The target was RimI from Pseudomonadota, the enzyme that acetylates ribosomal protein S18.

Target sequence: MKYELRPARQDDYTYCYRLTKRNMYEFFCRHWGGWVPHEFRRGFVIENISMVIIADRRAGYINVIKEPLPVYIVNLQLSPIWQNQGIGTKLLKRLLALYSSDCIELTTFEDSPAKRLYERMGFVVVEKNGMTVKMGKKPQQSDTD

Starting design, a helical minibinder of 63 residues: MTFAEVDRLAEELVDEMEANGEGPLTLREVKKRFIEKYGVTDKNAKSGLEHVLRMILAARRAR

The two are predicted to dock like this:
């Protein structure tokens, strides 16, 4: 499946918010006691966000905090119609290549399908409290010496 | 502690630290201060604290 990335704009906010709430609301309620709109709004830092475009339509977004280190994947979200088609794997591989010299971290939930994807891509659990899981991946060991 | 409480208290703590001239703030320093101030063990800090702190600090750097 062909996709494009473009920088986010402020008029992408409502799309990203609604998509993330749709995908994550049940997990937040189950494991963190609720969904907090203000927290999402605060974390919507345009400079860190790229929109995923498929067939000239928004299909998802990625939000990555580059500083302070380590690199932190805030959100990798796809519209339900584009999930489970290998696109998340392609996006994650692209991020891992871009930050191959960095430690990369993220937070997920033990019961999230995304955890299996992260494990397949080389992330390991580095900290766990109940169902909240911090995962990390060290810089890739490659021919770069 | 709920995610909403963590979010509110973390933002209040960062605001306090900035008002006191403590900066630039690091994740480690703020996380340690949060745990000390609210009597939260490392296990209790798992209600999204590190996620929230990373979001707060990134937003403050973008200003």
């Amino acid at each position: 499946m062909k996709y494009e990335l473009r920088p986010a704009r402020q008029d992408d906010y409502t799309y990203c918010y609604r998509l993330t709430k749709r995908n994550m609301y049940e997990f937040f309620c189950r494991h963190w006691g609720g969904w907090v709109p203000h927290e999402f709004r605060r974390g919507f830092v345009i400079e860190n966000i790229s929109m995923v475009i498929i067939a000239d339509r928004r299909a998802g977004y990625i939000n990555v905090i580059k500083e302070p280190l380590p690199v932190y994947i805030v959100n990798l979200q796809l519209s339900p119609i584009w999930q489970n088609q290998g696109i998340g794997t392609k996006l994650l591989k692209r991020l891992l290549a871009l930050y191959s010299s960095d430690c990369i971290e993220l937070t997920t939930f033990e019961d999230s399908p995304a955890k299996r994807l992260y494990e397949r891509m080389g992330f390991v659990v580095v900290e766990k409290n109940g169902m909240t899981v911090k995962m990390g991946k060290k810089p890739q060991q490659s021919d770069t010496d | 502690m709920t995610f909403a409480e963590v979010d509110r208290l973390a933002e209040e703590l960062v605001d306090e630290m900035e008002a006191n001239g403590e900066g630039p703030l690091t994740l480690r320093e703020v996380k340690k201060r949060f745990i000390e101030k609210y009597g939260v063990t490392d296990k209790n800090a798992k209600s999204g604290l590190e996620h929230v702190l990373r979001m707060i600090l990134a937003a403050r750097r973008a200003r």

The site on the target spanned a helical region, including Phe28, Trp32, Glu39 and Arg42, and strands carrying Ile65, Tyr72, Glu127 and Lys134. The binder's first helix lay against the helical region, and its third helix reached across both parts. All structures were computed, and changes in binding reflect how a prediction model rated each interface, with nothing measured. Every mutation was made in the binder, on the current lead, which at first was the starting design.

## Mutant 1: Glu29→Gln, Gly48→Ala

Glu29, in helix 2, had no stable contact with the target, and Gly48, in helix 3, only grazed target Trp32. Predicted affinity increased, and this mutant became the current lead. Ala48 now rested against Trp32, while binder Ser47 gained a hydrogen bond to the same tryptophan and binder His51 switched its hydrogen bond from target Tyr72 to Glu39. The added methyl group may have filled a gap and steadied the helix, though a contribution from Gln29 could not be excluded.

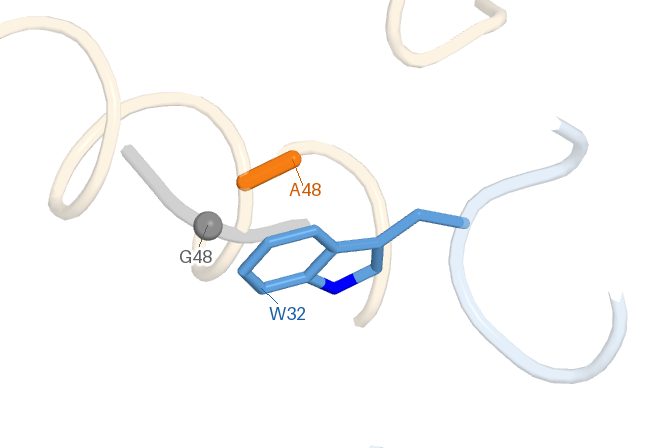
Gly48→Ala beside target Trp32, with the old side chain in gray, the new one in orange and target residues in blue. Only one of the repeated predictions is pictured each time, with dashes for its possible hydrogen bonds; the text follows the consensus of the predictions, so the two can differ.

## Mutant 2: Arg54→Lys, Ile56→Trp

In helix 3, Arg54 lay against target Tyr72, close to the like-charged Lys134, and Ile56 touched target Arg42. The mutant greatly underperformed in silico. It could not be placed reliably on the target, so no new contacts could be read. Lysine lacks the flat guanidinium group that suits an aromatic neighbor, and tryptophan may have been too bulky beside Arg42.

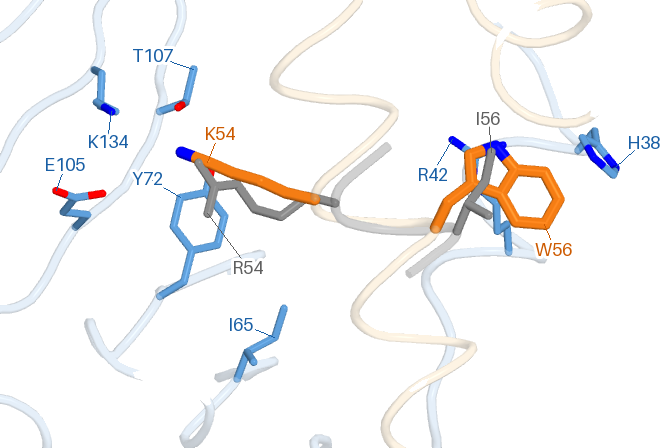
Arg54→Lys and Ile56→Trp, with target residues including Arg42, Tyr72 and Lys134.

## Mutant 3: Lys43→Asn, His51→Lys

Lys43, early in helix 3, touched target Asn129, while His51 sat against target Trp32 and hydrogen-bonded to Glu39. By the model, this pair was far less likely to bind. Asn43 still met Asn129, and Lys51 kept the Trp32 contact and formed a salt bridge with Glu39. However, binder Ser47 lost its bond to Trp32. A compact ring may have fitted here better than a flexible charged chain.

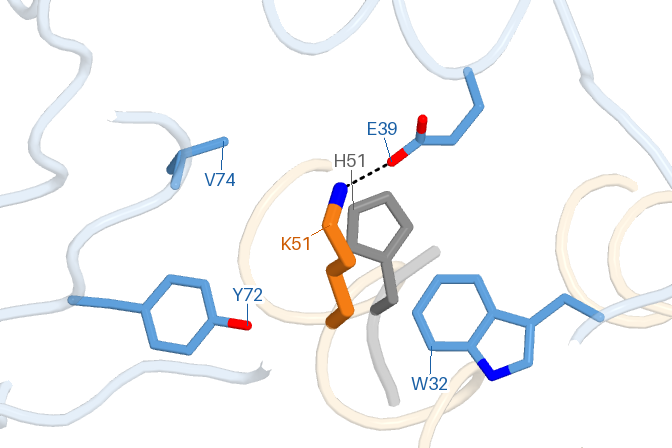
His51→Lys among target Trp32, Glu39, Tyr72 and Val74.

## Mutant 4: Ala48→Gly, Ile56→Ala

Two side chains were trimmed: Ala48, which contacted target Trp32, and Ile56, which contacted target Arg42. Predicted affinity decreased sharply. Gly48 hardly reached the tryptophan, although Ala56 still met Arg42, and binder Ser47 lost its hydrogen bonds to target Trp32 and Thr132. Reduced nonpolar packing was a plausible cause, consistent with mutant 1, but the cost could not be divided between the positions.

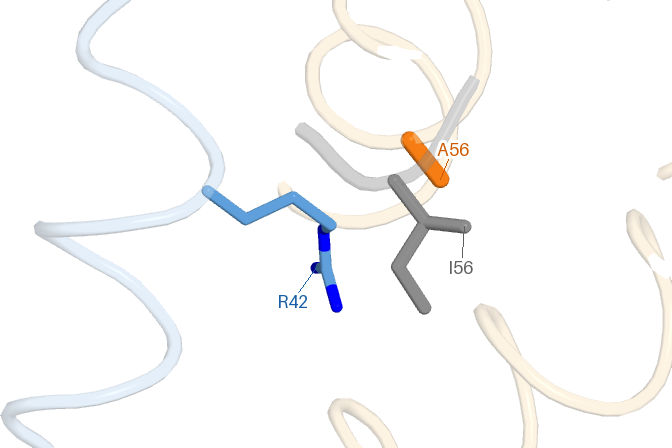
Ile56→Ala next to target Arg42.

## Mutant 5: His51→Asn, Arg54→Gln

Neutral amides replaced His51, which spanned target Trp32 and Glu39, and Arg54, which leaned on target Tyr72. In silico, the result underperformed the current lead by a wide margin. Both new residues kept those partners, and the charge opposing target Lys134 was gone, so the local contacts did not explain the drop. Farther away, binder Glu11 lost its hydrogen bond to target His38.

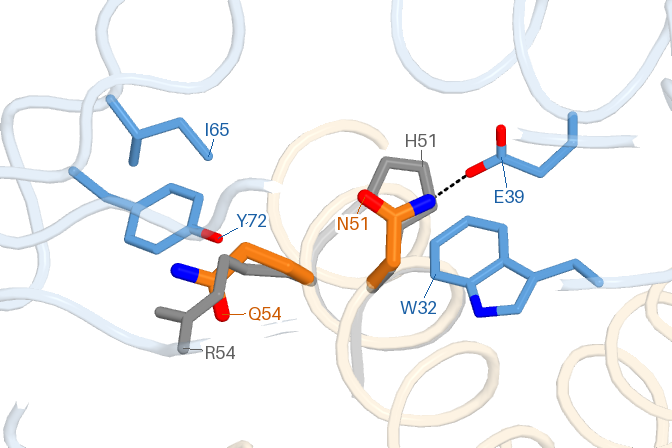
His51→Asn and Arg54→Gln with target Trp32, Glu39, Ile65 and Tyr72.

## Mutant 6: Ser47→Tyr, Ala62→Tyr

Ser47, in helix 3, hydrogen-bonded to target Trp32 and Thr132. Ala62, at the end of that helix, skimmed target Val45 and Glu47. A large decrease in predicted affinity followed. Tyr47 bonded to target Glu127 and spread over Asn129, Thr132 and Lys134, while Tyr62 only brushed target Glu67 and Pro68. Binder Asn44 lost its bond to the backbone of target Met131, suggesting that the large ring at position 47 disturbed the local fit.

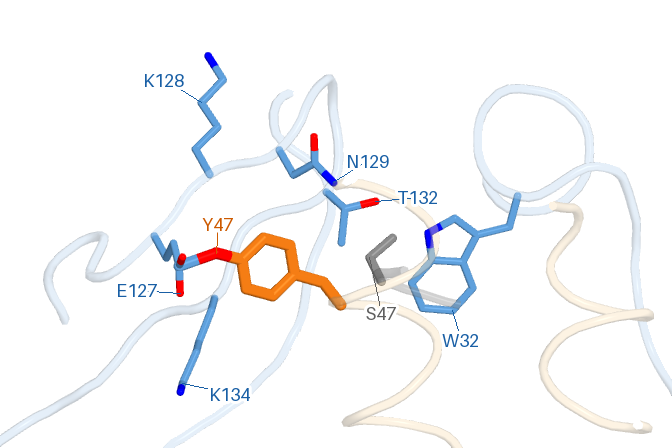
Ser47→Tyr with target residues including Trp32, Glu127, Asn129 and Thr132.

## Mutant 7: Ser47→Thr, Val52→Leu

Each mutation added one carbon in helix 3, to Ser47, the partner of target Trp32 and Thr132, and to Val52, which lightly touched target Glu39 and Arg42. The model rated the mutant less likely to bind. Thr47 stayed against Thr132 but bonded to target Asn129 instead. Leu52 pressed on Glu39, and binder His51 shifted its hydrogen bond from that glutamate to target Tyr72. Either enlargement might have caused crowding.

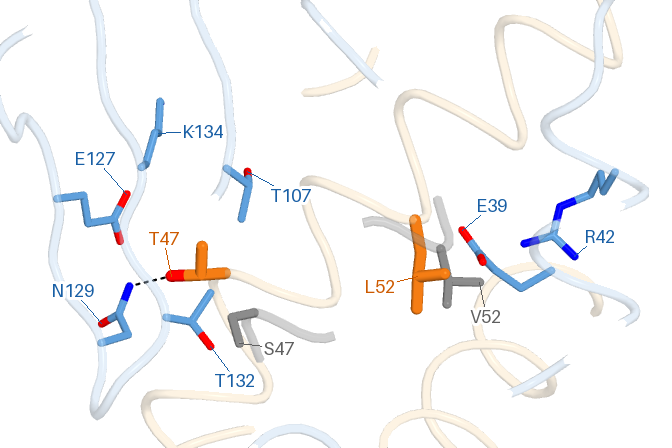
Ser47→Thr and Val52→Leu with target residues including Glu39, Arg42, Asn129 and Thr132.

## Mutant 8: Lys43→Met, Arg54→Glu

This pair removed the charge of Lys43, next to target Asn129, and reversed that of Arg54, next to target Tyr72 and Lys134. Predicted affinity fell steeply. Met43 moved to target Gly130, and Glu54 stayed on Tyr72 without forming a salt bridge to Lys134. The reversal may have given up arginine's broad packing surface for little electrostatic return.

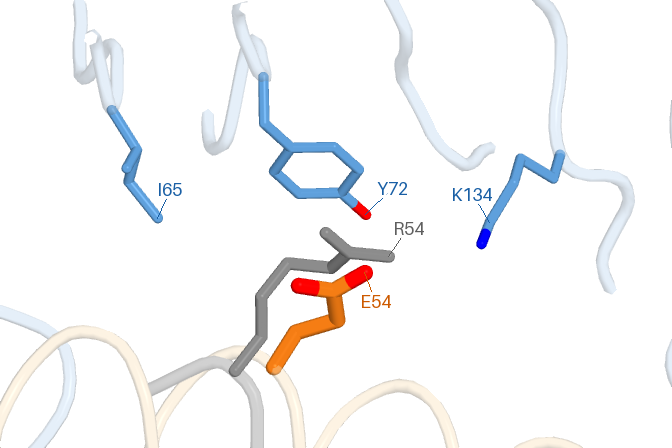
Arg54→Glu near target Ile65, Tyr72 and Lys134.

## Mutant 9: Phe3→Trp, Ala59→Glu

Phe3, in helix 1, nestled among target Phe28, Trp32, Val36 and Glu39 and shared a backbone hydrogen bond with Trp32. Ala59, in helix 3, just reached target Arg42 and Val45. The mutant underperformed heavily in silico. Trp3 kept the old contacts and added target Gly34 and Trp35, and Glu59 settled against Arg42. Yet hydrogen bonds from binder Asn44 to target Met131 and from binder Ser47 to Trp32 disappeared, so the added bulk perhaps altered how helix 3 sat.

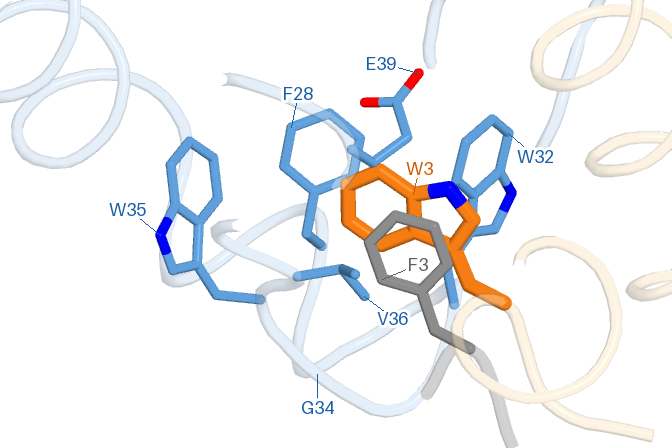
Phe3→Trp amid target Phe28, Trp32, Gly34, Trp35, Val36 and Glu39.

## Mutant 10: Ala4→Val, Glu50→Asp

Ala4, in helix 1, grazed target Val36. Glu50, in helix 3, formed a salt bridge with target Lys134 while lying near Glu127. Binding became much less likely, by the model. Asp50 lost the bridge and sat near the negative target Glu105, probably because it was too short to reach the lysine. Binder Phe3 also lost its contact with target Phe28 and its backbone bond to Trp32, possibly because of the branched valine beside it.

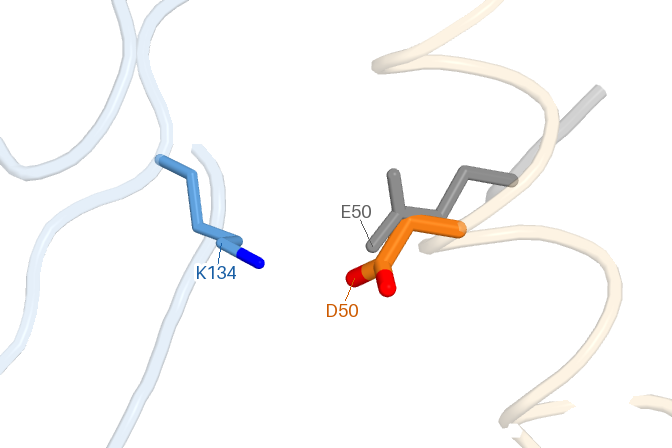
Glu50→Asp with target Lys134.

## Mutant 11: Lys43→Arg, Arg54→Tyr

Lys43, against target Asn129, was exchanged for another positive residue, and Arg54, against target Tyr72, became aromatic. Predicted affinity decreased greatly. Arg43 contacted target Gly130, and Tyr54 remained on Tyr72. The contacts offered no clear explanation, though a ring may not have reproduced arginine's combination of reach and charge.

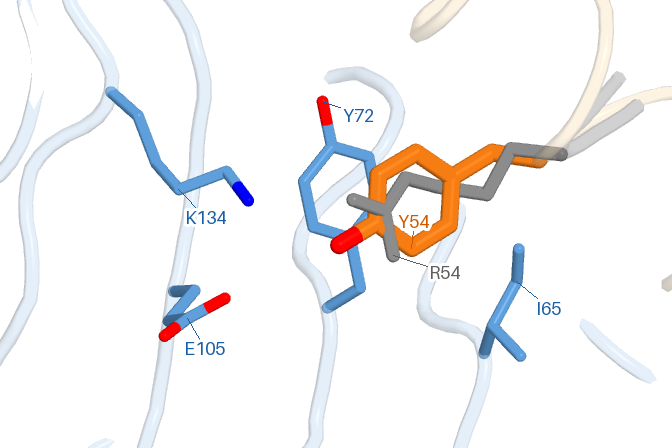
Arg54→Tyr with target Ile65, Tyr72, Glu105 and Lys134.

## Mutant 12: Arg54→Glu, Arg61→Tyr

Two arginines of helix 3 were replaced, Arg54 on target Tyr72 and Arg61 on target Pro68. The model found this mutant far less likely to bind and gave it no dependable binding position. Every replacement of Arg54 had now accompanied a large predicted loss. That pointed to a preference for arginine, although each had come with a second mutation.

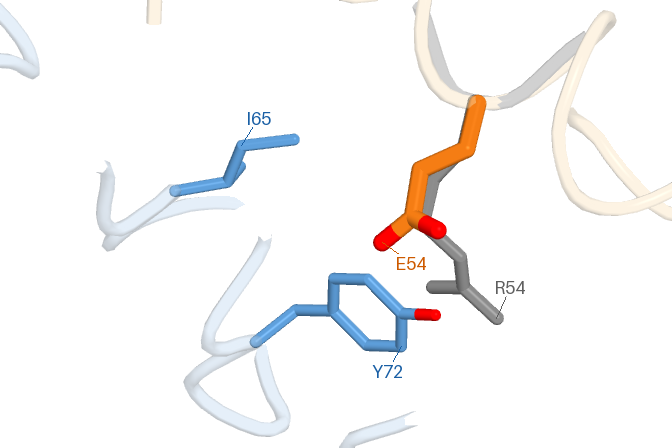
Arg54→Glu, overlaid on the current lead's pose, with target Ile65 and Tyr72.

## Mutant 13: Asp7→Asn, Ala62→Glu

Asp7, in helix 1, touched target Val36 and Glu39 and formed a salt bridge with Arg42. Ala62 lay at the fringe, near target Val45 and Glu47. The pair strongly underperformed in silico. Asn7 held Arg42 by a neutral hydrogen bond only, and Glu62 met Val45 but brought its negative charge close to Glu47. Both changes plausibly worsened the charge match.

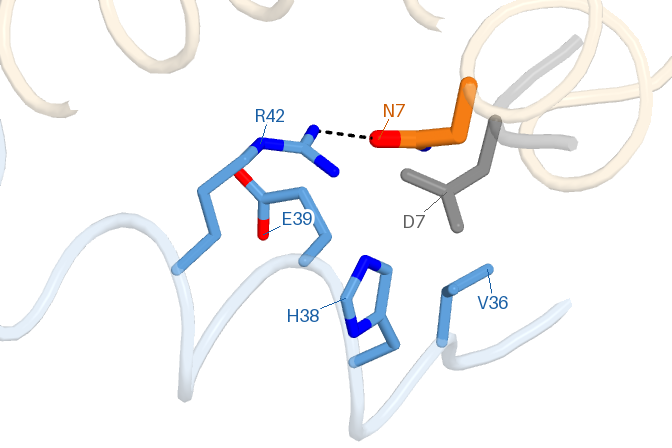
Asp7→Asn beside target Val36, His38, Glu39 and Arg42.

## Mutant 14: Ala45→Val, Ser47→Ala

In helix 3, Ala45 had no persistent target contact, while Ser47 hydrogen-bonded to target Trp32 and Thr132. Predicted affinity increased, and both mutations joined the current lead. Ala47 kept its packing against Thr132 without those bonds, and binder Val45 remained off the interface. Binder Arg54 gained a hydrogen bond to target Tyr72, and binder Ala59 closed on target Arg42. Small size and helix preference may have mattered more at position 47 than a hydroxyl, though the valine's share was unknown.

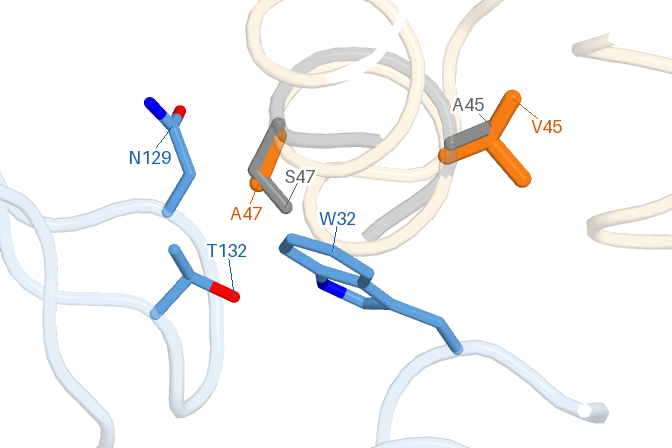
Ser47→Ala and Ala45→Val with target Trp32, Asn129 and Thr132.

## Mutant 15: Phe3→Ser, Asp7→Ala

Helix 1 gave up the ring of Phe3, seated by target Phe28 and Trp32, and the carboxylate of Asp7, paired with target Arg42. Predicted affinity dropped far below that of the current lead, and no reliable complex emerged. Removing a hydrophobic anchor and a salt bridge together probably left this helix with too little grip.

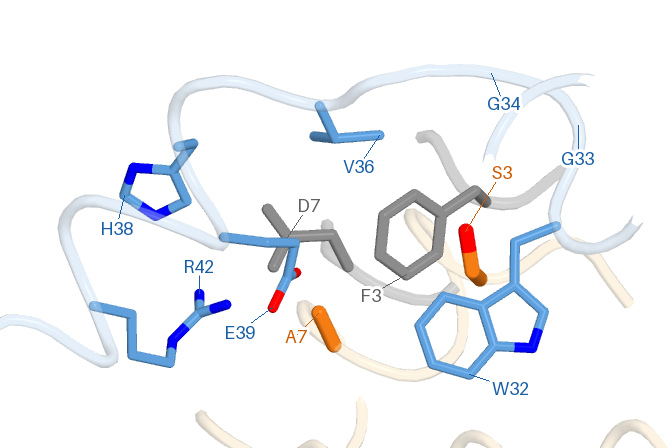
Phe3→Ser and Asp7→Ala with target residues including Trp32, Val36, Glu39 and Arg42.

## Mutant 16: Phe3→Ser, Glu50→Ser

Serine replaced both Phe3, on the target's aromatic patch, and Glu50, the salt-bridge partner of target Lys134. This mutant was much less likely to bind, by the model, and its placement was uncertain. Keeping binder Asp7 was not enough in this combination. The shared loss of Phe3 was a likely factor here and in mutant 15, but neither isolated it.

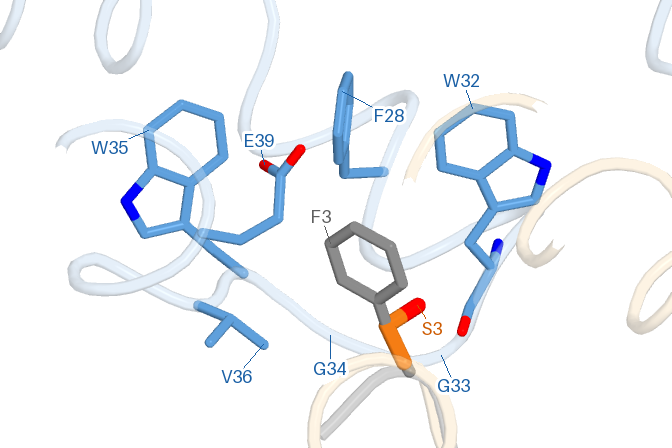
Phe3→Ser, overlaid on the current lead's pose, with target residues including Phe28, Trp32, Val36 and Glu39.

## Mutant 17: Thr2→Asn, Gly39→Lys, Met55→Gly

Of the two loop residues, Thr2 brushed target Trp32 and Gly39 had no lasting target contact. Met55, in helix 3, lay against target Gly43 and Val74. The triple mutant outperformed the current lead in silico and replaced it. Asn2 skimmed target Trp32 and Gly33, Lys39 found no steady partner, and Gly55 only grazed target Arg42 and Gly43. These contacts did not explain the gain. Removing methionine may have relieved crowding, or the loop changes may have helped the fold.

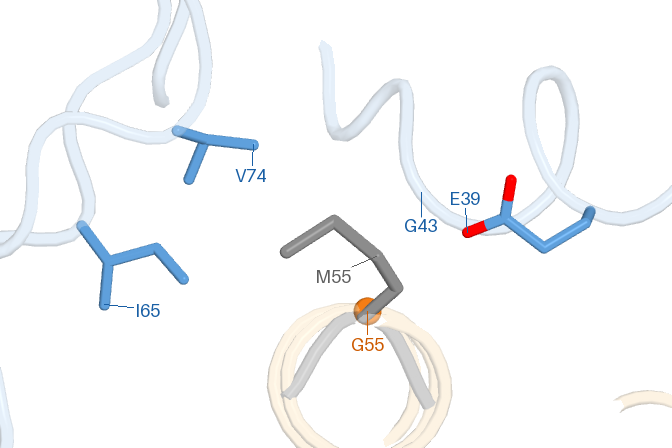
Met55→Gly with target Glu39, Gly43, Ile65 and Val74.

## Mutant 18: Ala47→Asn, Arg61→Phe

Ala47 rested on target Thr132, and Arg61 on target Pro68. With both replaced, predicted affinity decreased sharply. Asn47 reached target Trp32 and hydrogen-bonded to Thr132 and the backbone of Asn129, while Phe61 moved to target Glu67. Binder Phe3 lost a contact with target Gly34. As with tyrosine and threonine, new bonds at position 47 seemed not to repay the extra bulk, although losing Arg61 could also have contributed.

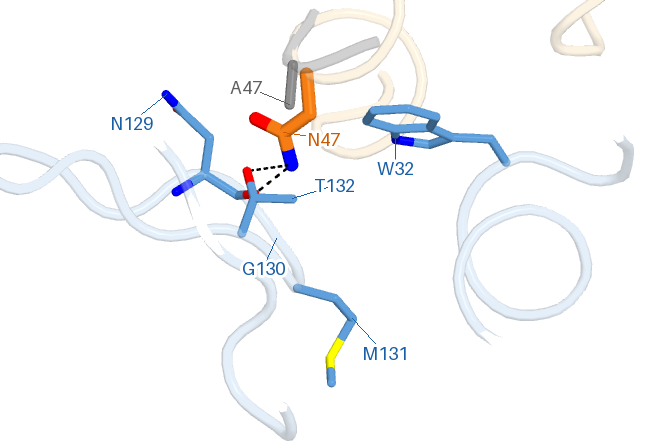
Ala47→Asn with target Trp32, Asn129, Gly130, Met131 and Thr132.

## Final design and the target's preferences

Mutant 17 was the best design overall and far outperformed the start in silico. It carried Thr2→Asn, Glu29→Gln, Gly39→Lys, Ala45→Val, Ser47→Ala, Gly48→Ala and Met55→Gly, and its interface was predicted with confidence.

Final sequence: MNFAEVDRLAEELVDEMEANGEGPLTLRQVKKRFIEKYKVTDKNVKAALEHVLRGILAARRAR

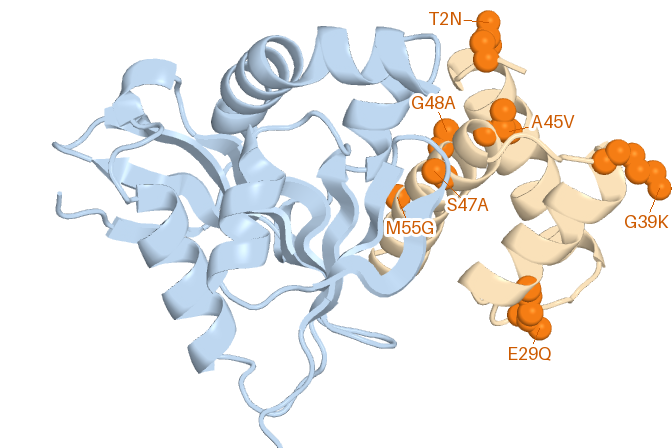
The whole final complex, with the target in pale blue, the binder in pale orange and side chains that differ from the start as orange spheres.

Because mutations always came in groups, the preferences at single positions were inferences. On binder helix 1, the predictions favored phenylalanine at position 3, against target Phe28 and Trp32, and an acidic residue at 7 for target Arg42. Binder Glu11, never varied, also paired with Arg42 and bonded to target His38.

On binder helix 3, they favored alanines at 47 and 48, against target Thr132 and Trp32 respectively. They also favored a glutamate at 50 long enough to reach target Lys134, histidine at 51 between target Trp32 and Glu39, and arginine at 54 against target Ile65 and Tyr72. Binder Lys43, Asn44, Ile56 and Arg61 supported the interface at target Asn129, Met131, Arg42 and Pro68, in that order, while position 55 needed no side chain.

The predictions disfavored designs that put anything larger than serine at binder position 47, resized Phe3 or Ile56, weakened the salt bridges of Asp7 or Glu50, or replaced His51 or Arg54. Added contacts alone were a poor guide, since larger side chains often touched more of the target while predicted affinity fell.